The surface covered by this nanobody on LSm5, a U6 snRNA-associated Sm-like protein, ran from the N-terminal tail and short helix across a largely hydrophobic strand to the glycine-rich loop at the C-terminus. Nothing here rests on a binding experiment: the structures and the outcomes were all computed.

The target sequence was: MSSTILPLELIDRCIGSRIWVIMKTGREFTGKLLGFDDYVNMVLEDVTEFETTAEGQKVTNLKQTLLNGNQICMLVPGGNGPDP

The starting nanobody was: ELQLVESGGGLVQAGGSLTVSCAASGFTFSNYLMGWSRQAPGKERELVAGILSDGGAYYADTVKGRFTISRDNAKNTLYLQMNSLKPEDTAMYYCARLVFIVRSRSWQPSYWGQGTQVTVSG

The two are predicted to dock like this:
């Protein structure tokens, strides 16, 4: 019988690895996932924030940030940020 | 540019086996959760298997015990070994890069290839 990994267990295995986070507002973050809870509130380290503006993409670097799970739209394990 | 190219589909007898594969390019394959979805005629797409970069696997109940997903990160290749095939496994099979949708707490394809046809005859 093949094992099945529950959806949150897959995210748990991403702890310590980089993750790309896309917010409901359209803001995006990449960083090393330090941890998360059952509500998908998460802490990232070595963070890059991407904001799309009329002038183009604004990039801001943060040492650490807390992301509220209710503002997160989707997670992309291993993502480098906005697709081409 | 990001590409996912499936191959290995074909006609196979019920009870038989077939392996499909997917060549990936244009992104760091080894960092992503990858998976296989399928679409049978007149039906919705179904995610059948997913695999983490370290090899941890996830299967839909409809294929559990019969299908095995695997990956070769050095070759940027994803595989699906299908055993004990049934006519209801007949579908176009798509290689996919997966994302987690927080609202639905589910993993879903965000990008997929052209697909490879698998046809299982009785």
């Amino acid at each position: 019988m093949s094992s099945t990994i529950l959806p949150l267990e897959l995210i748990d295995r991403c702890i310590g690895s980089r993750i790309w986070v896309i917010m409901k507002t359209g803001r995006e973050f990449t960083g090393k996932l330090l941890g998360f809870d059952d509500y998908v509130n998460m802490v990232l380290e070595d963070v890059t924030e991407f904001e799309t503006t009329a002038e183009g993409q604004k990039v801001t670097n943060l040492k650490q940030t807390l992301l509220n799970g209710n503002q997160i739209c989707m997670l992309v394990p291993g993502g480098n940020g906005p697709d081409p | 540019e990001l590409q996912l190219v499936e191959s290995g589909g074909g006609l196979v007898q019920a009870g038989g086996s077939l392996t499909v594969s997917c060549a990936a390019s244009g992104f760091t394959f080894s960092n992503y959760l990858m998976g296989w979805s399928r679409q049978a005629p007149g039906k919705e797409r179904e995610l059948v298997a997913g695999i983490l970069s370290d090899g941890g696997a996830y299967y839909a109940d409809t294929v559990k015990g019969r299908f095995t997903i695997s990956r070769d990160n050095a070759k940027n290749t994803l595989y699906l070994q299908m055993n004990s095939l049934k006519p209801e496994d007949t579908a176009m099979y798509y290689c996919a890069r997966l994302v987690f949708i927080v609202r639905s707490r589910s993993w879903q394809p965000s990008y997929w290839g052209q697909g490879t046809q698998v046809t299982v005859s009785g």

Each variant was built on the best design so far, the template, and compared with it. All mutations were in the nanobody, and LSm5 residues are marked as the target's. Numbering is sequential along each chain and follows no antibody scheme.

The first variant was Leu52→Tyr + Phe100→Leu + Ile101→Gly. Leu52 in CDR2 rested against Leu10 and Arg13 of the target helix. In CDR3, Phe100 contacted target Ile11 and Leu75, pairing its backbone with the latter, and Ile101 lay on target Met74. The variant scored far below the template and could not be placed reliably. Shrinking two adjacent side chains may have undermined the pairing with the target strand.

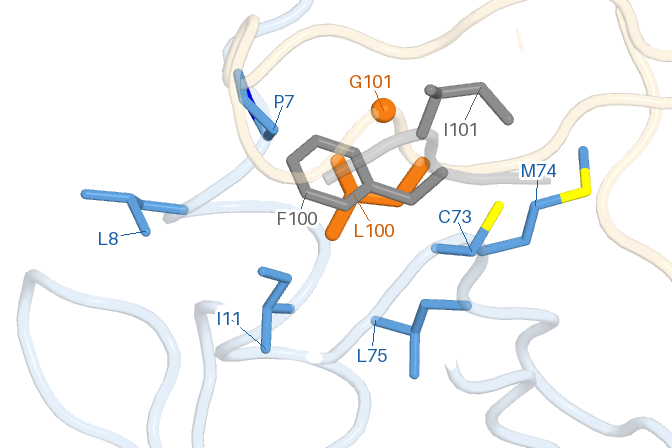
Phe100→Leu + Ile101→Gly, with old side chains in gray, new ones in orange, and target residues, including Ile11, Met74 and Leu75, in blue. Here and below, any dashes link polar atoms that lie close in one sampled model; the description keeps to bonds found in a majority of the models.

Leu33→Val + Leu98→Phe changed two neighbours of target Pro77, which Leu33 in CDR1 pressed against and Leu98 in CDR3 only grazed. The pair was predicted to weaken binding. No dependable complex emerged, so lost reach at one position could not be told from crowding at the other.

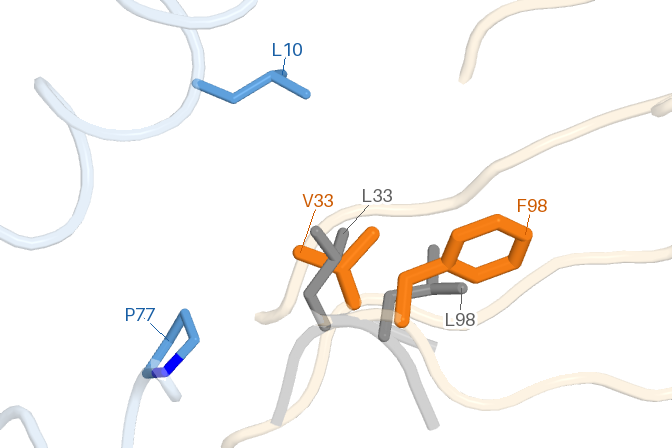
Leu33→Val + Leu98→Phe beside target Leu10 and Pro77.

Leu52→Tyr + Phe100→Tyr altered the leucine on target Leu10 and Arg13 and the ring on target Ile11 and Leu75. It ranked lower, with its placement uncertain. Extra bulk against the helix or a hydroxyl in a nonpolar site could have been responsible.

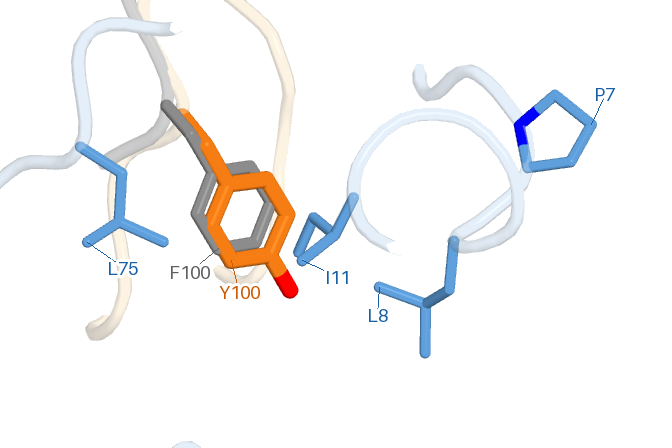
Phe100→Tyr with target Pro7, Leu8, Ile11 and Leu75.

Next came Leu33→Val + Tyr59→Phe + Trp107→Arg. Leu33 touched target Pro77, and Tyr59 in CDR2 touched target Ser2. Trp107 in CDR3 sat among target Pro7, Leu10, Ile11 and Pro77 and hydrogen-bonded to the backbone of that Pro7. These mutations were expected to hurt. The binding mode was unresolved, but a charged arginine seemed a poor match for such hydrophobic surroundings.

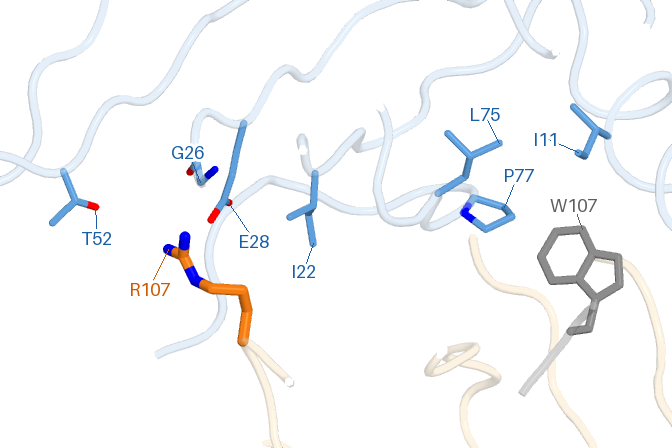
Trp107→Arg, overlaid on the template's pose, with target residues including Ile11, Leu75 and Pro77.

In Ile101→Asn + Ser110→Met, both in CDR3, the isoleucine had lain on target Met74, while the serine had no lasting partner. This variant scored above the template and replaced it. Asn101 kept the contact with target Met74, and Met110 brushed target Ile22. Nearby, Val102 gained target Leu75, though Trp107 lost its packing against target Pro7. CDR3 may have settled better along the strand, but these small changes did not clearly explain the gain.

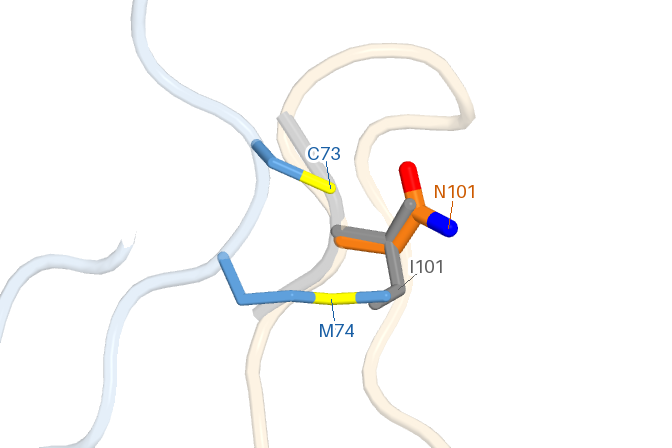
Ile101→Asn next to target Cys73 and Met74.

Tyr58→Trp + Arg105→Trp followed. In the new template, Tyr58 in CDR2 touched target Leu10 and hydrogen-bonded to target Arg13, while Arg105 in CDR3 bonded to the backbone of target Asp38. The combination was predicted to impair binding. Trp58 lay against target Ile5 and Leu10, and Trp105 against target Pro7, Leu8 and Val40, the last of which Val102 no longer reached. The added nonpolar contact apparently did not repay the lost hydrogen bonds.

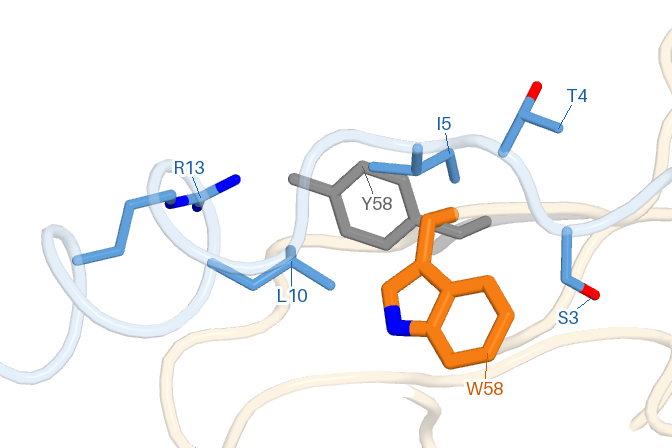
Tyr58→Trp near target Ile5, Leu10 and Arg13.

Phe100→Leu + Trp107→Ile put aliphatic side chains in place of rings that shared target Ile11, with Phe100 also on target Leu75 and Trp107 on target Leu10 and Pro77. The variant ranked far lower. It had no trustworthy pose, perhaps because the smaller side chains could not fill the space between helix and strand.

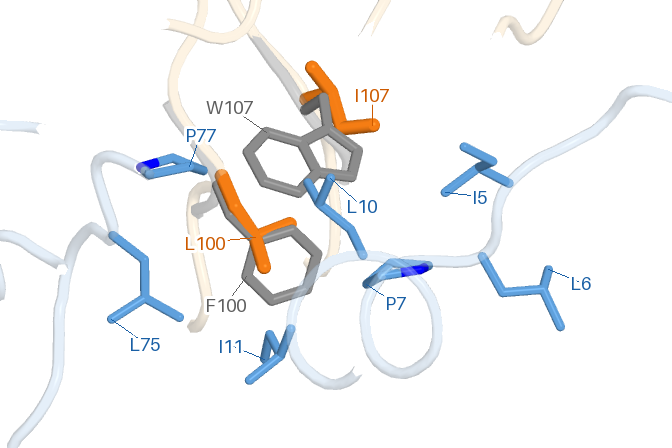
Phe100→Leu + Trp107→Ile among target Leu10, Ile11, Leu75 and Pro77.

Asn31→Thr + Val102→Ile + Trp107→Phe spanned the site. Asn31 in CDR1 touched target Gly78 and hydrogen-bonded to target Asn80. Val102 paired its backbone with target Cys73 amid target Val40, Ile72 and Leu75, and Trp107 covered target Leu10, Ile11 and Pro77. The set was predicted to strengthen binding and was carried forward. In a shifted pose, Thr31 bonded to the backbone of target Gly78, Ile102 kept the valine's partners, and Phe107 retained only target Leu10. Leu52 gained target Pro77 and Phe100 gained target Leu10, while Tyr58 and Arg105 lost their hydrogen bonds. Fuller packing by isoleucine or the threonine's bond may have offset the smaller ring, although no mutation could be credited alone.

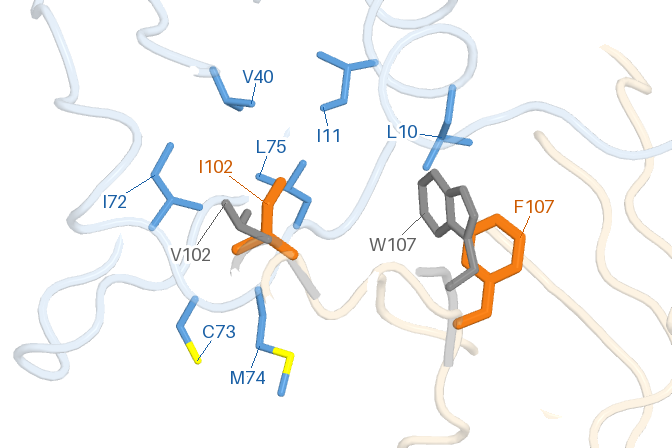
Val102→Ile + Trp107→Phe with target Leu10, Val40, Ile72, Cys73 and Leu75.

Asp54→Tyr + Phe107→Val changed the CDR2 aspartate that formed a salt bridge with target Arg13, along with the ring on target Leu10. It scored far below the template. No reliable arrangement was found, plausibly because both a charge pair and an aromatic contact with the helix had gone.

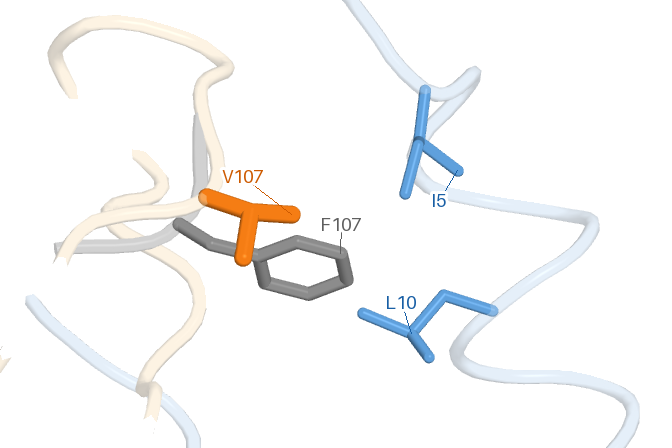
Phe107→Val beside target Ile5 and Leu10.

In Ala57→Thr + Tyr58→Glu + Asn101→Ile, neither CDR2 residue had a persistent contact in the template, and Asn101 lay on target Met74. The result ranked much lower. The nanobody shifted, with Thr57 skimming target Arg13, Glu58 forming a salt bridge to that arginine and touching target Leu10, and Ile101 staying on target Met74. Leu52 lost target Pro77, and Phe100 traded target Leu10 for Ile11. The contacts did not account for so large a drop, and a new salt bridge was evidently no guarantee of a better design.

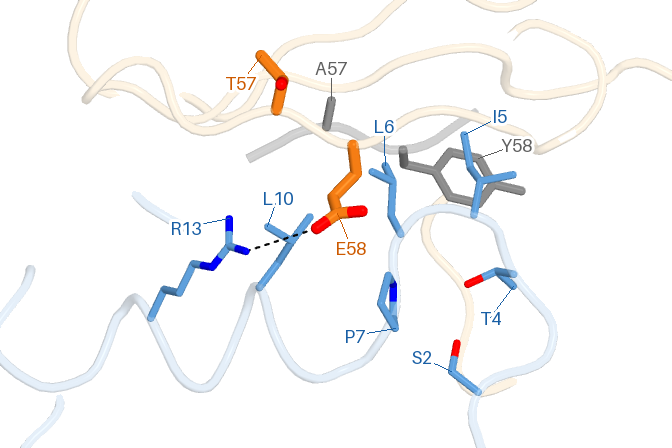
Ala57→Thr + Tyr58→Glu near target Ile5, Leu10 and Arg13.

Val99→Gly + Phe107→Trp involved a CDR3 valine resting on target Val76 and the ring on target Leu10. This variant ranked higher and became the template. Gly99 only skirted target Met74 and Leu75, but the pose moved, and Trp107 now contacted target Leu6, Leu10 and Pro77, with hydrogen bonds to the backbones of target Ser3 and Leu6. Leu33 and Tyr58 also reached target Leu6, and framework Leu47 met target Ile5, although Leu52 and Phe100 gave up some packing. Closer engagement of the target's N-terminal tail was the likely benefit, with glycine perhaps letting CDR3 adjust around the indole.

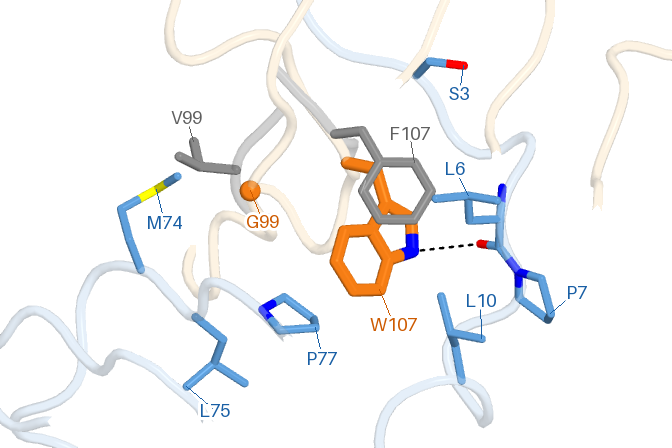
Val99→Gly + Phe107→Trp with target Ser3, Leu6, Leu10, Met74 and Pro77.

Asn101→Tyr + Ile102→Phe + Trp107→Asp lay entirely in CDR3. Asn101 touched target Met74, Ile102 sat against target Ile72, Cys73 and Leu75, and Trp107 joined the target's tail, helix and Pro77. The mutations were predicted to impair binding severely, and left no credible pose. The new rings may have crowded the strand, while aspartate offered a charge to a nonpolar patch.

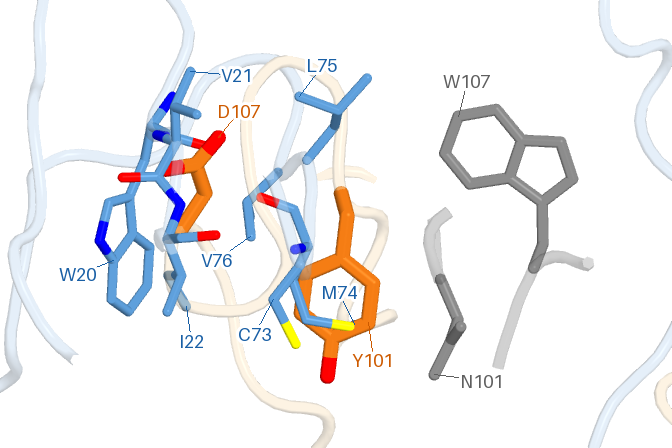
Asn101→Tyr + Trp107→Asp, overlaid on the template's pose, with target Trp20, Ile22, Met74 and Val76.

Tyr32→Thr + Pro109→Ala came next. Tyr32 in CDR1 lay across target Trp20, Val76 and Gly79 and hydrogen-bonded to the backbone of target Asn80, whereas Pro109 in CDR3 scarcely reached target Met1. This variant scored far below the template. Thr32 made only glancing contact with target Pro77 and Gly78, and Ala109 had no steady partner. As the pose shifted, Thr31 let go of target Gly78 and Leu33 moved from target Leu6 to Pro77. The tyrosine had probably held CDR1 against the target's C-terminal loop.

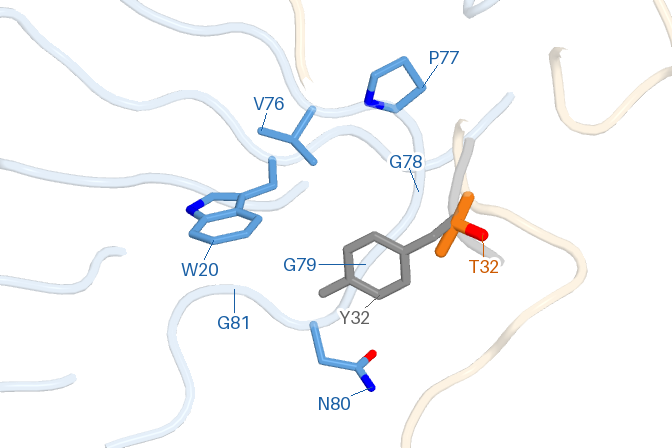
Tyr32→Thr with target Trp20 and the stretch from Val76 to Gly81.

Tyr32→Gln + Phe100→Tyr changed that same tyrosine and the phenylalanine then set against target Leu8, Ile11 and Leu75. The pair was expected to hurt greatly. Gln32 bonded to the backbone of target Gly78 but reproduced none of the ring's packing. Tyr100 kept target Leu8 and the backbone pairing with target Leu75, yet lost target Ile11, and the salt bridge from Arg97 to target Asp83 disappeared. Both sites seemed to need their nonpolar contacts, though their shares could not be separated.

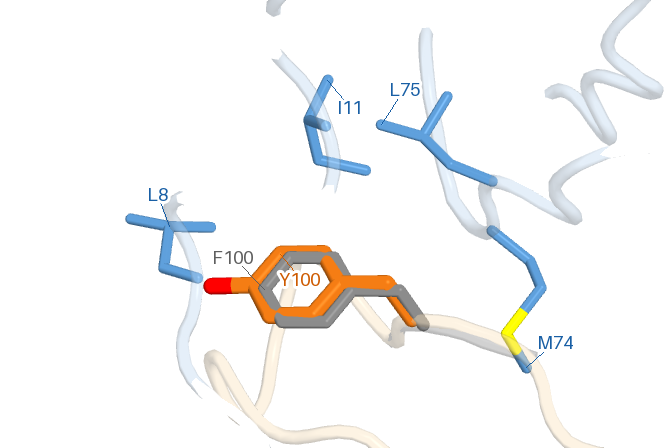
Phe100→Tyr among target Leu8, Ile11, Met74 and Leu75.

In Gly50→Arg + Tyr58→Arg + Trp107→Phe, the CDR2 glycine had just brushed target Ile5. Tyr58 had covered target Leu6, Pro7 and Leu10 and bonded to target Arg13, and Trp107 had held the tail. The variant ranked far lower and had no well-defined pose. Since Phe107 had been tolerated in an earlier template, suspicion fell on the arginines, which brought bulk and positive charge near target Arg13, though losing the indole could also have mattered.

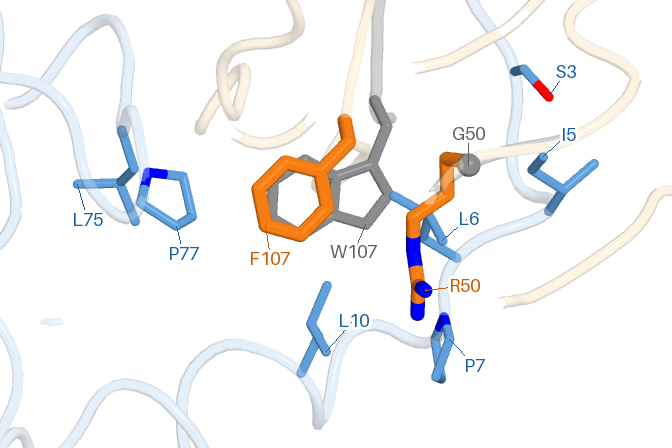
Gly50→Arg + Trp107→Phe, overlaid on the template's pose, with target Ile5, Leu6, Leu10 and Pro77.

Tyr58→Asn + Phe100→Gly + Ser104→Arg altered the tyrosine on the target's tail and helix, the phenylalanine between its helix and strand, and a CDR3 serine lightly touching target Ser2. It was predicted to weaken binding sharply. The new contacts could not be assigned with confidence, but removing two well-packed rings was a plausible cause.

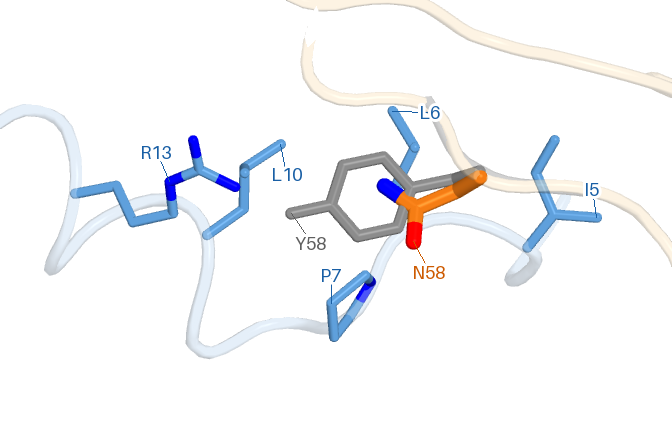
Tyr58→Asn, overlaid on the template's pose, with target Leu6, Pro7, Leu10 and Arg13.

Tyr58→His + Trp107→Tyr exchanged two rings that both lay on target Leu6 and Leu10 for other aromatics. It scored below the template. His58 merely grazed target Arg13, and Tyr107 kept only target Leu10. Leu33, Leu47 and Phe100 lost target Leu6, Ile5 and Ile11, respectively, suggesting that these smaller rings held the tail and helix less effectively.

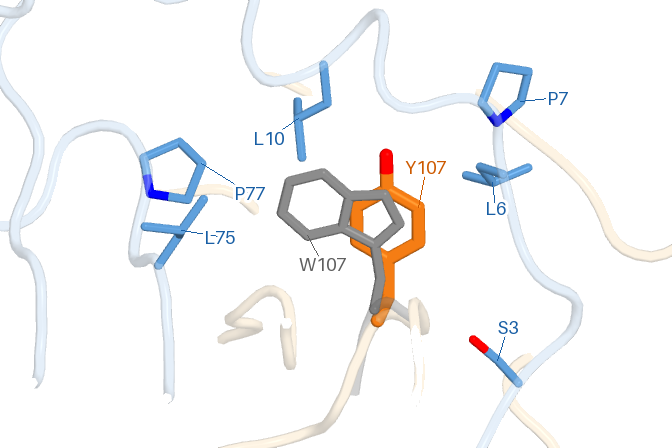
Trp107→Tyr with target Ser3, Leu6, Leu10 and Pro77.

The best design was therefore the template reached with Val99→Gly + Phe107→Trp. It differed from the start by Asn31→Thr + Val99→Gly + Ile101→Asn + Val102→Ile + Ser110→Met, ranked far higher than the start, and had a confidently modelled interface.

Its sequence was: ELQLVESGGGLVQAGGSLTVSCAASGFTFSTYLMGWSRQAPGKERELVAGILSDGGAYYADTVKGRFTISRDNAKNTLYLQMNSLKPEDTAMYYCARLGFNIRSRSWQPMYWGQGTQVTVSG

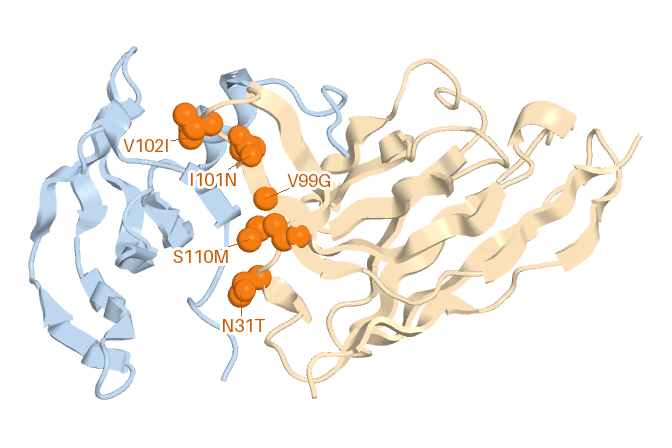
The whole final complex, with the target in pale blue, the nanobody in pale orange and side chains that differ from the start as orange spheres.

Overall, the predictions favored a CDR3 that paired its backbone with target Leu75 and Cys73 through positions 100 and 102, with phenylalanine at 100 reaching the helix and a branched aliphatic residue, isoleucine in the best design, at 102. Asn101 and Met110 covered target Met74, and position 99 needed no side chain. At 107 the preference was for tryptophan, which combined broad packing with hydrogen bonds to the target's tail, although phenylalanine served in one setting. On the helix side, the favored set was Leu52 and Tyr58 over target Leu10, with Asp54 opposite target Arg13. At the target's C-terminal loop, it was a small hydrogen-bonding residue at 31 and tyrosine at 32.

The predictions disfavored shrinking Phe100 or giving it a hydroxyl, placing charged or aliphatic residues at 107, removing the ring at 32, replacing Tyr58, and putting bulky residues at 50, 52, 54 or 102. Because every variant carried several mutations, these preferences were inferred from combinations, and they were best supported at positions 58, 100 and 107, where many different variants pointed the same way.